The target was a helix-turn-helix protein from the Terrabacteria group, possibly one domain of a longer chain. Its site, a surface of helices and adjoining loops, was engaged in the models by an antibody Fv.

Target sequence: MIKSEPRLWLIEKRGANNQQEVASKAGIDRSFYSQIENGSRNPSVNTAKKIAKALNFEWTLFFNQYGGDRQQ

Starting Fv: VH: EVQLVESGGGLVQPGGSLRLSCAASGFTFGDYDMNWVRQAPGKGLEWVGEIDNLFDSSTTHYAESVKGRFTISRDDSKNSLYLQMNSLKTEDTAVYYCAREVVFAINPSGPHYGLDPWGQGTTVTVSS VL: DIVMTQTPLSLSVTPGQPASISCKSSQSLQNSNGNGFVNWVLQKPGQSPQRLIYEILSPLSGVPDRFSGSGSGTDFTLKISRVEAEDVGVYYCMQLASPITFGQGTKLEIK

The two are predicted to dock like this:
Amino acid sequence: MIKSEPRLWLIEKRGANNQQEVASKAGIDRSFYSQIENGSRNPSVNTAKKIAKALNFEWTLFFNQYGGDRQQ
Amino acid sequence: EVQLVESGGGLVQPGGSLRLSCAASGFTFGDYDMNWVRQAPGKGLEWVGEIDNLFDSSTTHYAESVKGRFTISRDDSKNSLYLQMNSLKTEDTAVYYCAREVVFAINPSGPHYGLDPWGQGTTVTVSS
Amino acid sequence: DIVMTQTPLSLSVTPGQPASISCKSSQSLQNSNGNGFVNWVLQKPGQSPQRLIYEILSPLSGVPDRFSGSGSGTDFTLKISRVEAEDVGVYYCMQLASPITFGQGTKLEIK
């Protein structure tokens, strides 16, 4: 299935932190964070805000086709 | 078939309490954020609150008009959403709907969000 | 909270004529291309609310082709190209950029 595309911009925002560190800081399940990062699940707005706060970016990047992707 | 069925409405006096239930079927309940929306007689729709999915810690959020009086909870083993209403006021008189928050197909504009489905509603009347 | 303001609040339309309902948000809801956080809901007489449109570029399953949504920034529009009797009811815009808020509703009637 071609529905799952990794969010490469999010991997870049995560940087040196591992997925568990980000998930813990955001207050979400690590496997859920991993699914969001690898594109197999979409965050809700509330989840997007939690991750964005943990990694210090604007949560709207999850929902901006051009602003959130590195293909700009 | 995705369905939501509210129950537990009724007549209650001001200052009373009531617990509403929303039974879900046809989908993996724990994967979704769930919402309560109400409609006073002859009025528009008013969001009451929401509870996040299991993987986002089931965090709750409330409209200012109900904070401190209403509590949303979920029991994913029973596929059920609840609204505990305490210290009821006459202005809480409404039909109460539960609704599932969903993300629709991603396109050039990004993902689209909506409430689908809605239940048929349960009526709460707060009156002396 | 983001305030959604609908105009008009009431609309009386001759069958077969177009209709347009406007919704304005107190804050921008557009990332790059608009509409991911705005929905339209229809409540037909005597029924619970139902989803109407997801603000998409193509027809939604179960929604007639005569309905279309558009918008950018703070301005959003629902259009019905040709109103039919089954379209009567109250239309609400809503936003899901949290917390959820609804417009006041627009009552569509046939004259």
């Amino acid at each position: 299935m071609i529905k799952s595309e990794p969010r490469l911009w999010l991997i870049e925002k995560r940087g040196a932190n591992n997925q568990q560190e980000v998930a813990s800081k955001a207050g979400i399940d690590r496997s859920f964070y991993s699914q969001i990062e690898n594109g197999s699940r979409n965050p809700s707005v509330n989840t997007a805000k939690k991750i964005a706060k943990a990694l210090n970016f604007e949560w709207t990047l999850f929902f901006n086709q051009y602003g959130g992707d590195r293909q700009q | 078939e995705v369905q939501l069925v509210e129950s537990g409405g009724g007549l209650v006096q001001p200052g009373g309490s009531l617990r509403l239930s929303c039974a879900a079927s046809g989908f993996t309940f724990g994967d979704y954020d769930m919402n309560w929306v109400r409609q006073a007689p002859g009025k528009g729709l008013e969001w009451v609150g929401e509870i996040d999915n299991l993987f986002d810690s089931s965090t709750t959020h409330y409209a200012e008009s109900v904070k401190g009086r209403f509590t949303i909870s979920r029991d994913d083993s029973k596929n059920s959403l609840y609204l505990q209403m305490n210290s009821l006021k006459t202005e809480d008189t409404a039909v109460y709907y539960c609704a599932r928050e969903v993300v629709f197909a991603i396109n050039p504009s990004g993902p689209h969000y909506g409430l689908d489905p809605w239940g048929q509603g349960t009526t709460v009347t707060v009156s002396s | 909270d983001i305030v959604m303001t609908q105009t008009p609040l009431s609309l009386s339309v001759t069958p077969g004529q177009p209709a347009s309902i406007s919704c304005k948000s107190s804050q921008s809801l557009q990332n790059s291309n608009g509409n991911g956080f705005v929905n339209w809901v229809l409540q037909k007489p005597g029924q619970s609310p139902q989803r109407l449109i997801y603000e998409i570029l193509s027809p939604l399953s179960g929604v007639p082709d005569r309905f279309s949504g558009s918008g950018s920034g703070t301005d959003f529009t629902l259009k019905i190209s040709r109103v039919e009797a089954e379209d009567v009811g109250v239309y609400y815009c809503m936003q899901l950029a949290s917390p959820i808020t609804f417009g006041q509703g627009t009552k569509l009637e046939i004259k």

Every structure and binding outcome described here came from computation, and none from measurement. Residues are numbered sequentially along each chain; the binder's are marked VH or VL, and unmarked residues are the target's. Each mutant was made from the best design so far, the incumbent, and compared with it.

## Mutant 1: VH E50A

VH E50A removed a carboxylate in CDR-H2 that hydrogen-bonded to Asn46. The mutant's affinity was estimated to be lower than that of the starting design, which remained the incumbent. No reliable pose emerged, suggesting that this bond helped anchor the Fv.

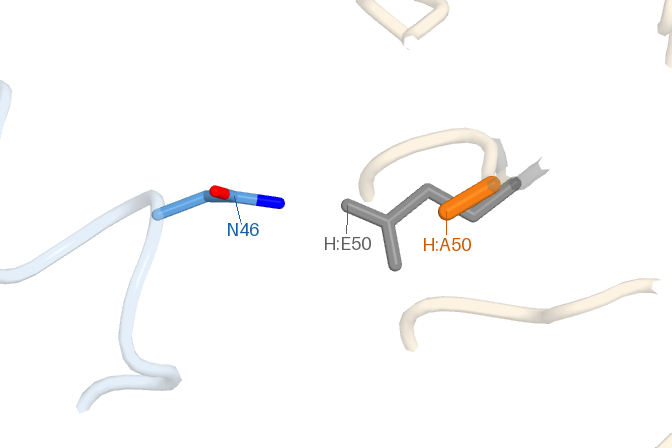
VH E50A is shown near Asn46, with the old side chain gray, the new one orange and the target blue. Dashes in these pictures mark polar contacts in a single prediction; the text goes by what most predictions agree on, which may be fewer bonds.

## Mutant 2: VH D52S/VL F37R

VH D52S changed another hydrogen-bond partner of Asn46, while VL F37R replaced a CDR-L1 ring resting against Trp59 and Phe63. With both applied, predicted binding was reduced. The complex could not be modelled confidently; either losing the carboxylate or placing a charge against aromatic residues could have been responsible.

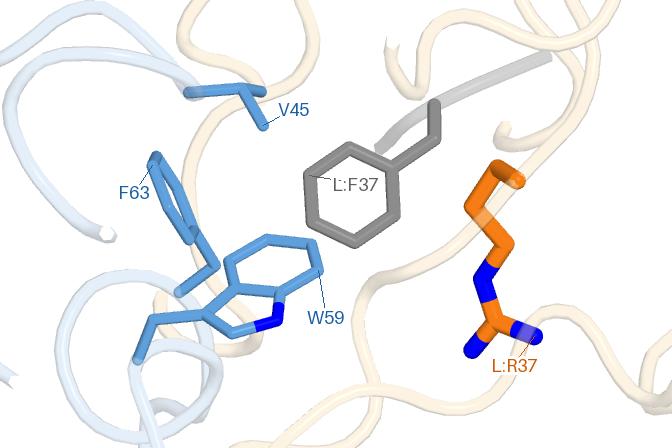
VL F37R is overlaid on the incumbent's pose beside Val45, Trp59 and Phe63.

## Mutant 3: VH D31W

VH D31W enlarged a CDR-H1 residue whose backbone hydrogen-bonded to Arg41. The substitution was predicted to make the Fv bind worse. Its placement became uncertain. A backbone bond needs no particular side chain, so added bulk or lost charge near Arg41 was the likelier cause.

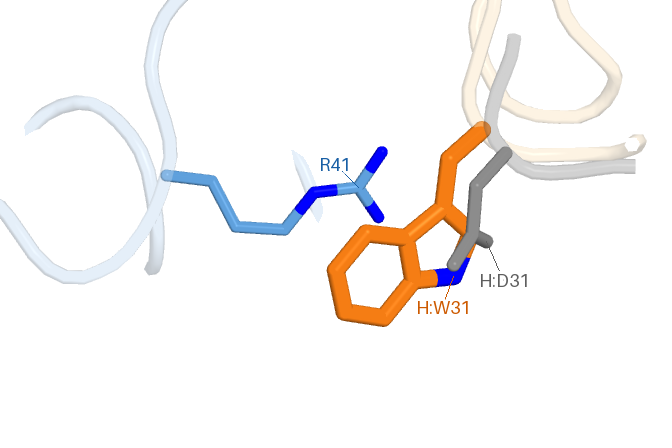
VH D31W is shown with Arg41.

## Mutant 4: VH D56T/T59Q

VH D56T/T59Q altered CDR-H2. VH Asp56 had packed against Ile28, Thr47 and Lys50, hydrogen-bonded to Thr47, and held Lys50 through a salt bridge and a backbone hydrogen bond; VH Thr59 also bonded to Lys50. On evaluation, the mutant was expected to bind about as strongly as the incumbent and was set aside. VH Thr56 lay against Ile28 and Phe32, and VH Gln59 still bonded to Lys50, but bonds elsewhere to Arg41 and Gly27 disappeared. New packing may have offset the polar losses.

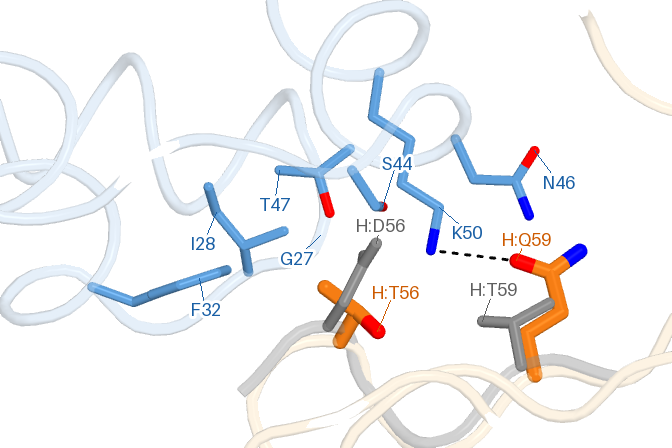
VH D56T/T59Q is shown among Gly27, Ile28, Phe32, Thr47 and Lys50.

## Mutant 5: VH F55Y/E101W

VH F55Y modified a CDR-H2 residue that packed against Asp29 and Phe32 and shared a main-chain hydrogen bond with Asp29. VH E101W enlarged a CDR-H3 residue that grazed Ser44. Affinity was estimated to be lower than the incumbent's. Without a dependable pose, neither substitution could be singled out.

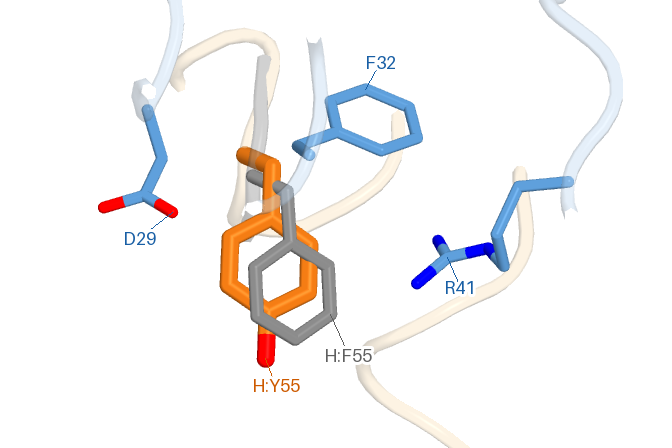
VH F55Y is shown with Asp29, Phe32 and Arg41.

## Mutant 6: VH F55H/D56A

VH F55H/D56A replaced the ring beside Asp29 and Phe32 and the aspartate paired with Lys50. With these applied, predicted binding was greatly enhanced, and the mutant became the incumbent. VH His55 kept its predecessor's contacts and added a hydrogen bond to Asp29, while VH Ala56 retained only the backbone bond to Lys50. Histidine plausibly suited its part polar, part aromatic surroundings, and alanine may have avoided burying charge or bulk beside Ile28, but the contributions were not separated.

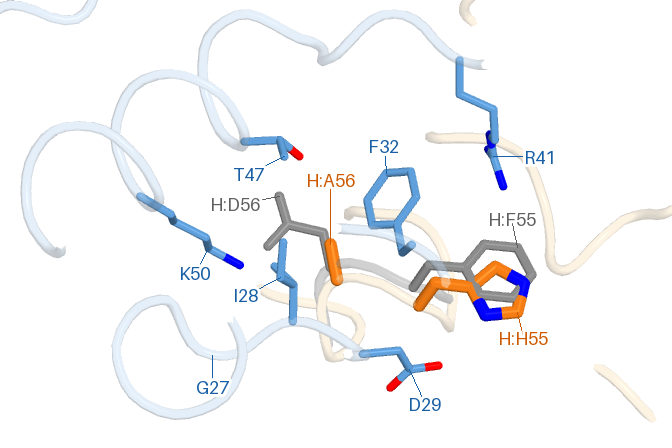
VH F55H/D56A is shown among Ile28, Asp29, Phe32, Thr47 and Lys50.

## Mutant 7: VH H55Y/VL Q30V

VH H55Y exchanged the histidine bonded to Asp29, and VL Q30V changed a CDR-L1 residue without persistent contacts. The pair was predicted to make little difference and was not kept. VH Tyr55 preserved the packing and main-chain bond but lost the side-chain bond, and VL Phe37 lost contact with Val45. Tyrosine's tolerance here cast suspicion on VH E101W in mutant 5, although the backgrounds differed.

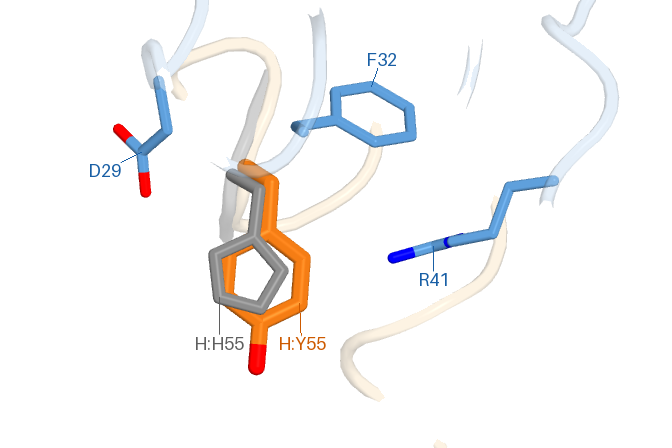
VH H55Y is shown with Asp29, Phe32 and Arg41.

## Mutant 8: VH P111N

VH P111N replaced a CDR-H3 proline that only brushed Asn42. When evaluated, this Fv was computed to bind about as strongly as the incumbent, which stood. The asparagine found no lasting partner, so the position apparently contributed little at this stage.

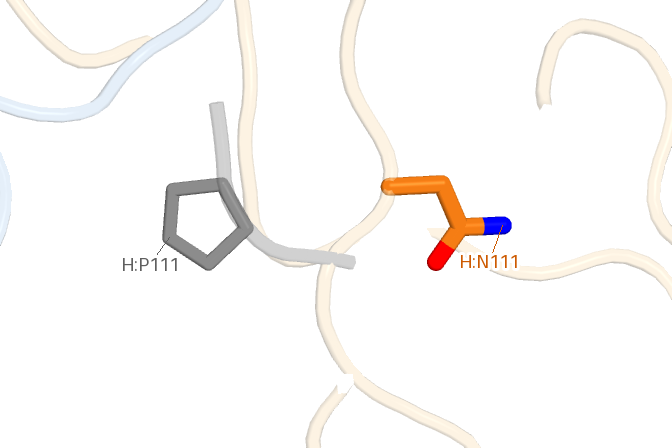
VH P111N is shown with the incumbent overlaid on the new pose and no target residue close enough to draw.

## Mutant 9: VH I106V/Y113F

In CDR-H3, VH I106V shortened a residue without steady contacts, and VH Y113F removed the hydroxyl from a tyrosine that bonded to the Pro43 backbone and leaned on Phe63. Affinity was estimated to be higher than the incumbent's, and both were carried forward. VH Phe113 packed against Ser44, Val45 and Phe63, while VH Val106 remained unengaged. VL Ala97 gained packing with Trp59, and VH His55 lost packing with Asp29. A fully nonpolar ring probably fitted this patch better, though neither substitution was tested alone.

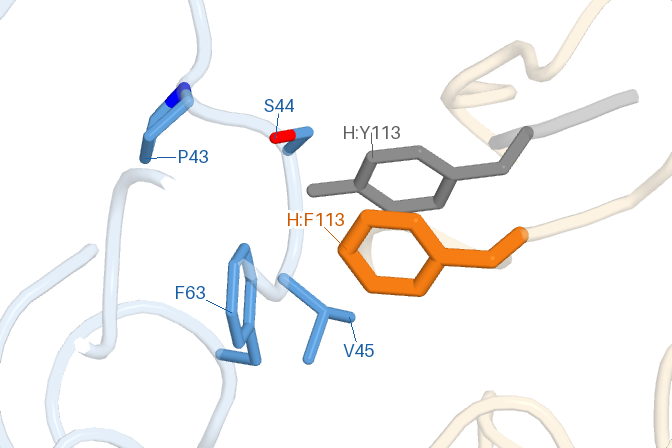
VH Y113F is shown with Pro43, Ser44, Val45 and Phe63.

## Mutant 10: VL L96I

VL L96I reshaped a CDR-L3 side chain that scarcely reached Val45. With it applied, predicted binding was roughly maintained, and the incumbent stayed. Isoleucine made the same marginal contact, which probably explained the indifference.

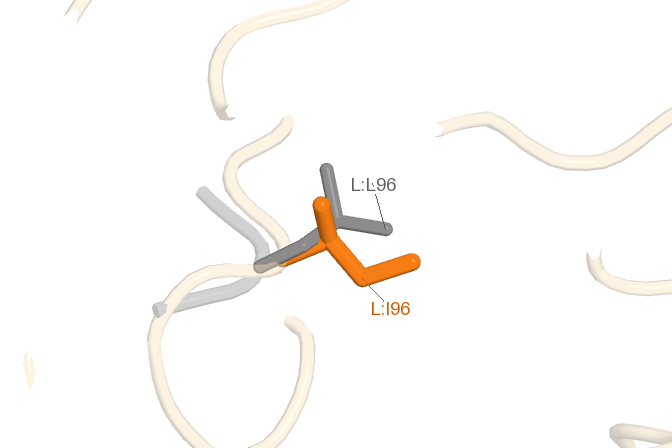
VL L96I is shown with no target residue within drawing distance.

## Mutant 11: VH N53S/VL N31L

VH N53S shortened a CDR-H2 residue lying against Phe32, and VL N31L changed a CDR-L1 residue that skimmed Thr60. Together they were predicted to leave binding much the same and were not retained. VL Leu31 packed against Phe63 and Asn64, but VH Ser53 lost touch with the target and VH His55 lost its side-chain bond to Asp29. The gains and losses may have cancelled.

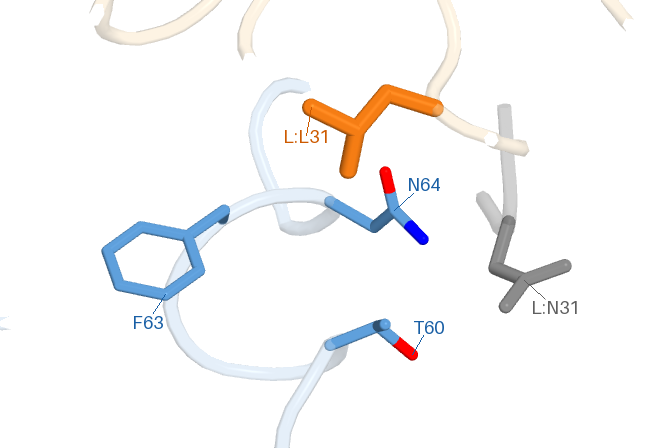
VL N31L is shown near Thr60, Phe63 and Asn64, with the incumbent overlaid on the new pose.

## Mutant 12: VH D52W

VH D52W replaced an aspartate that hydrogen-bonded to Asn46 and by now formed a salt bridge with Lys50. On evaluation, the mutant was expected to bind far more weakly than the incumbent. No credible pose was found. Since serine here had also accompanied a decline, the missing carboxylate may have mattered as well as the bulk.

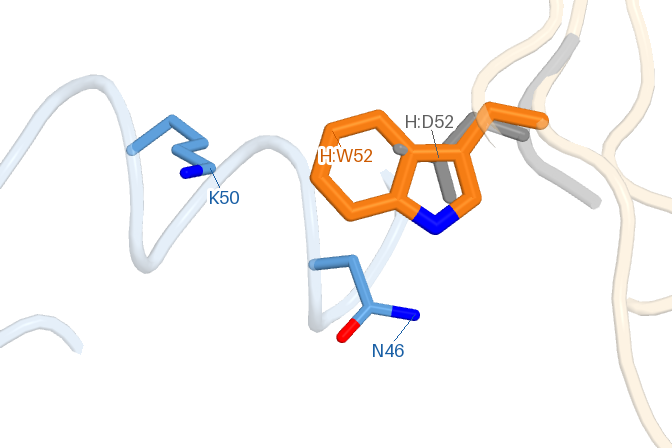
VH D52W is shown with Asn46 and Lys50.

## Mutant 13: VH D33R/VL A97S

VH D33R reversed the charge of a CDR-H1 residue hydrogen-bonded to Ser44. VL A97S altered a CDR-L3 residue that touched Trp59 and bonded through its backbone to Lys49. Affinity was estimated to be far below the incumbent's. The pose was unresolved; arginine crowding a short polar contact seemed the likelier cause, but serine could not be excluded.

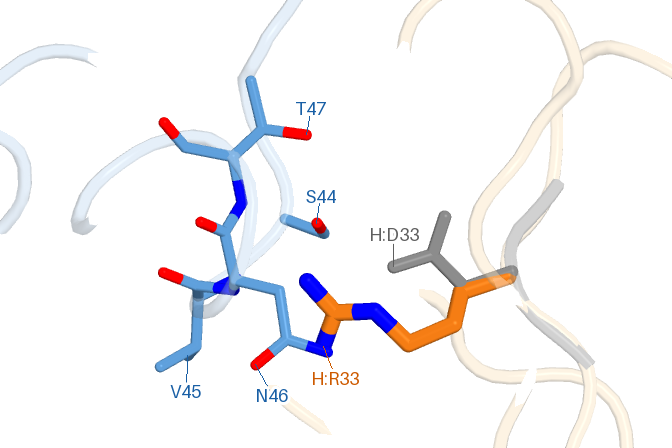
VH D33R is overlaid on the incumbent's pose beside Ser44, Val45, Asn46 and Thr47.

## Mutant 14: VL N35Y

VL N35Y placed a ring at a CDR-L1 position that had no consistent contact. With it applied, predicted binding was enhanced, giving a new incumbent. VL Tyr35 packed against Phe63 and Tyr66; VH Pro111 also met Tyr66, and VL Asn31 bonded to that residue's backbone. The larger side chain apparently bridged a gap and extended the aromatic cluster.

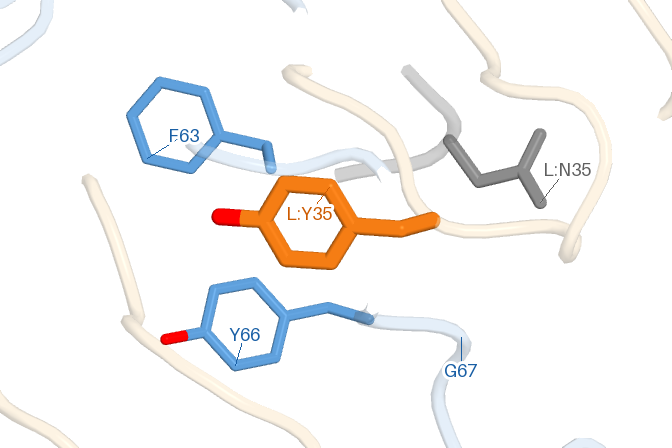
VL N35Y is shown with Phe63, Tyr66 and Gly67.

## Mutant 15: VH L54K/S57H

VH L54K/S57H replaced an unengaged CDR-H2 leucine and a serine bonded to the Gly27 backbone. The pair was predicted to make the Fv bind better and was adopted. VH His57 kept that bond, packed against Gly27 and Ile28, and hydrogen-bonded to Asp29, which lost its bond to the VH His55 side chain. VH Lys54 only grazed Asp29. The new histidine's broader contact was a plausible cause, though lysine's charge may have helped.

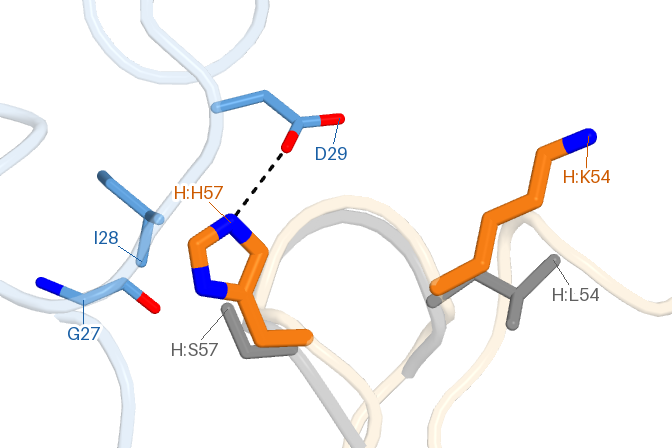
VH L54K/S57H is shown with Gly27, Ile28 and Asp29.

## Mutant 16: VH A56R/VL E55D

VH A56R enlarged the alanine whose backbone bonded to Lys50, and VL E55D shortened a CDR-L2 residue lacking stable contacts. When evaluated, this Fv was computed to bind far more weakly than the incumbent. It could not be placed confidently. A long cation beside Lys50 might both crowd and repel, although arginine was not tested alone.

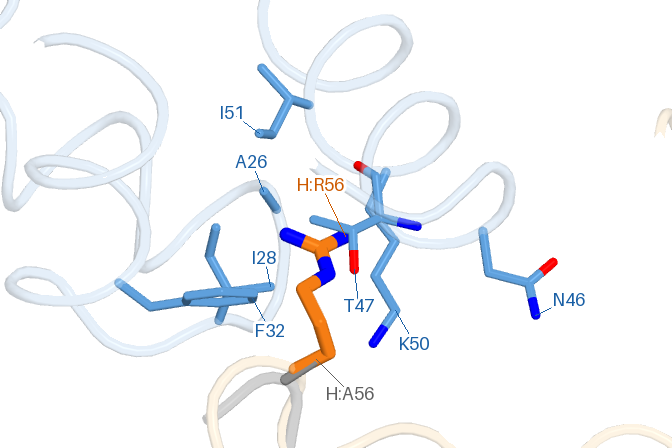
VH A56R is overlaid on the incumbent's pose among Ile28, Phe32, Thr47, Lys50 and Ile51.

## Mutant 17: VL A97F

VL A97F enlarged the alanine contacting Lys49 and Trp59. Affinity was estimated to be close to that of the incumbent, which was retained. VL Phe97 kept both contacts and reached Thr60. Packing appeared elsewhere at Ser44, Thr60 and Asn64, but CDR-L1 lost contacts with Tyr66, Gly67 and Gly68, perhaps an even trade.

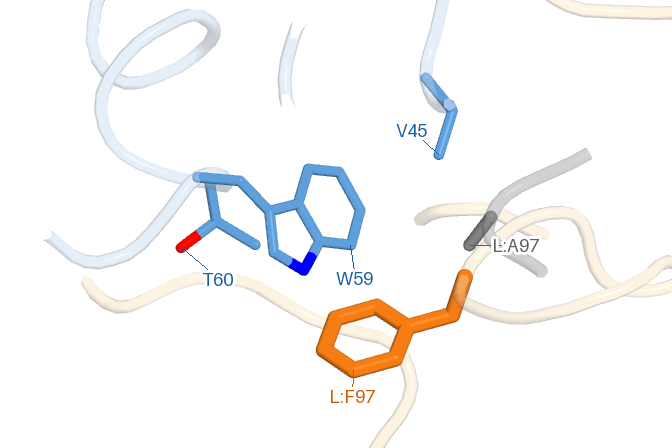
VL A97F is shown with Val45, Trp59 and Thr60.

## The resulting design

Mutant 15 was the best overall, with predicted binding far stronger than at the start. It carried VH L54K/F55H/D56A/S57H/I106V/Y113F and VL N35Y.

Final Fv: VH: EVQLVESGGGLVQPGGSLRLSCAASGFTFGDYDMNWVRQAPGKGLEWVGEIDNKHAHSTTHYAESVKGRFTISRDDSKNSLYLQMNSLKTEDTAVYYCAREVVFAVNPSGPHFGLDPWGQGTTVTVSS VL: DIVMTQTPLSLSVTPGQPASISCKSSQSLQNSNGYGFVNWVLQKPGQSPQRLIYEILSPLSGVPDRFSGSGSGTDFTLKISRVEAEDVGVYYCMQLASPITFGQGTKLEIK

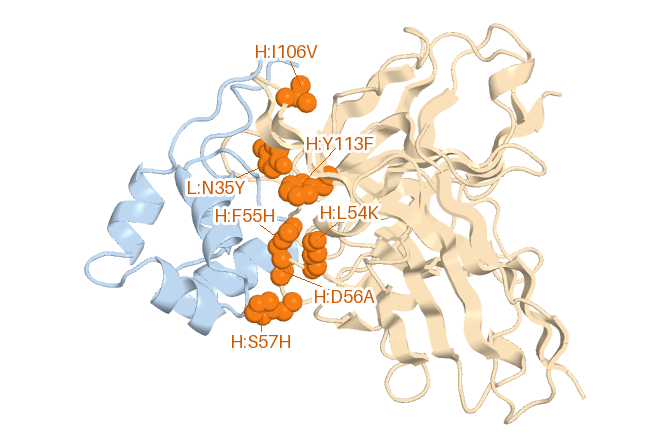
The final complex is shown with the target pale blue, the binder pale orange and the substituted side chains as orange spheres.

The predictions favored an acidic core, with VH Asp33, VH Glu50 and VH Asp52 facing Ser44, Asn46 and Lys50, respectively. Beside it, they favored polar rings at VH 55 and 57 against the Gly27–Asp29 loop, with a small residue at VH 56. The hydrophobic surface of Val45, Trp59, Phe63 and Tyr66 was best met by aromatic side chains at VH 113, VL 35 and VL 37. The changes to avoid, several judged only in pairs, were removing the core carboxylates, placing tryptophan at VH 31, 52 or 101, and introducing arginine at VH 33, VH 56 or VL 37.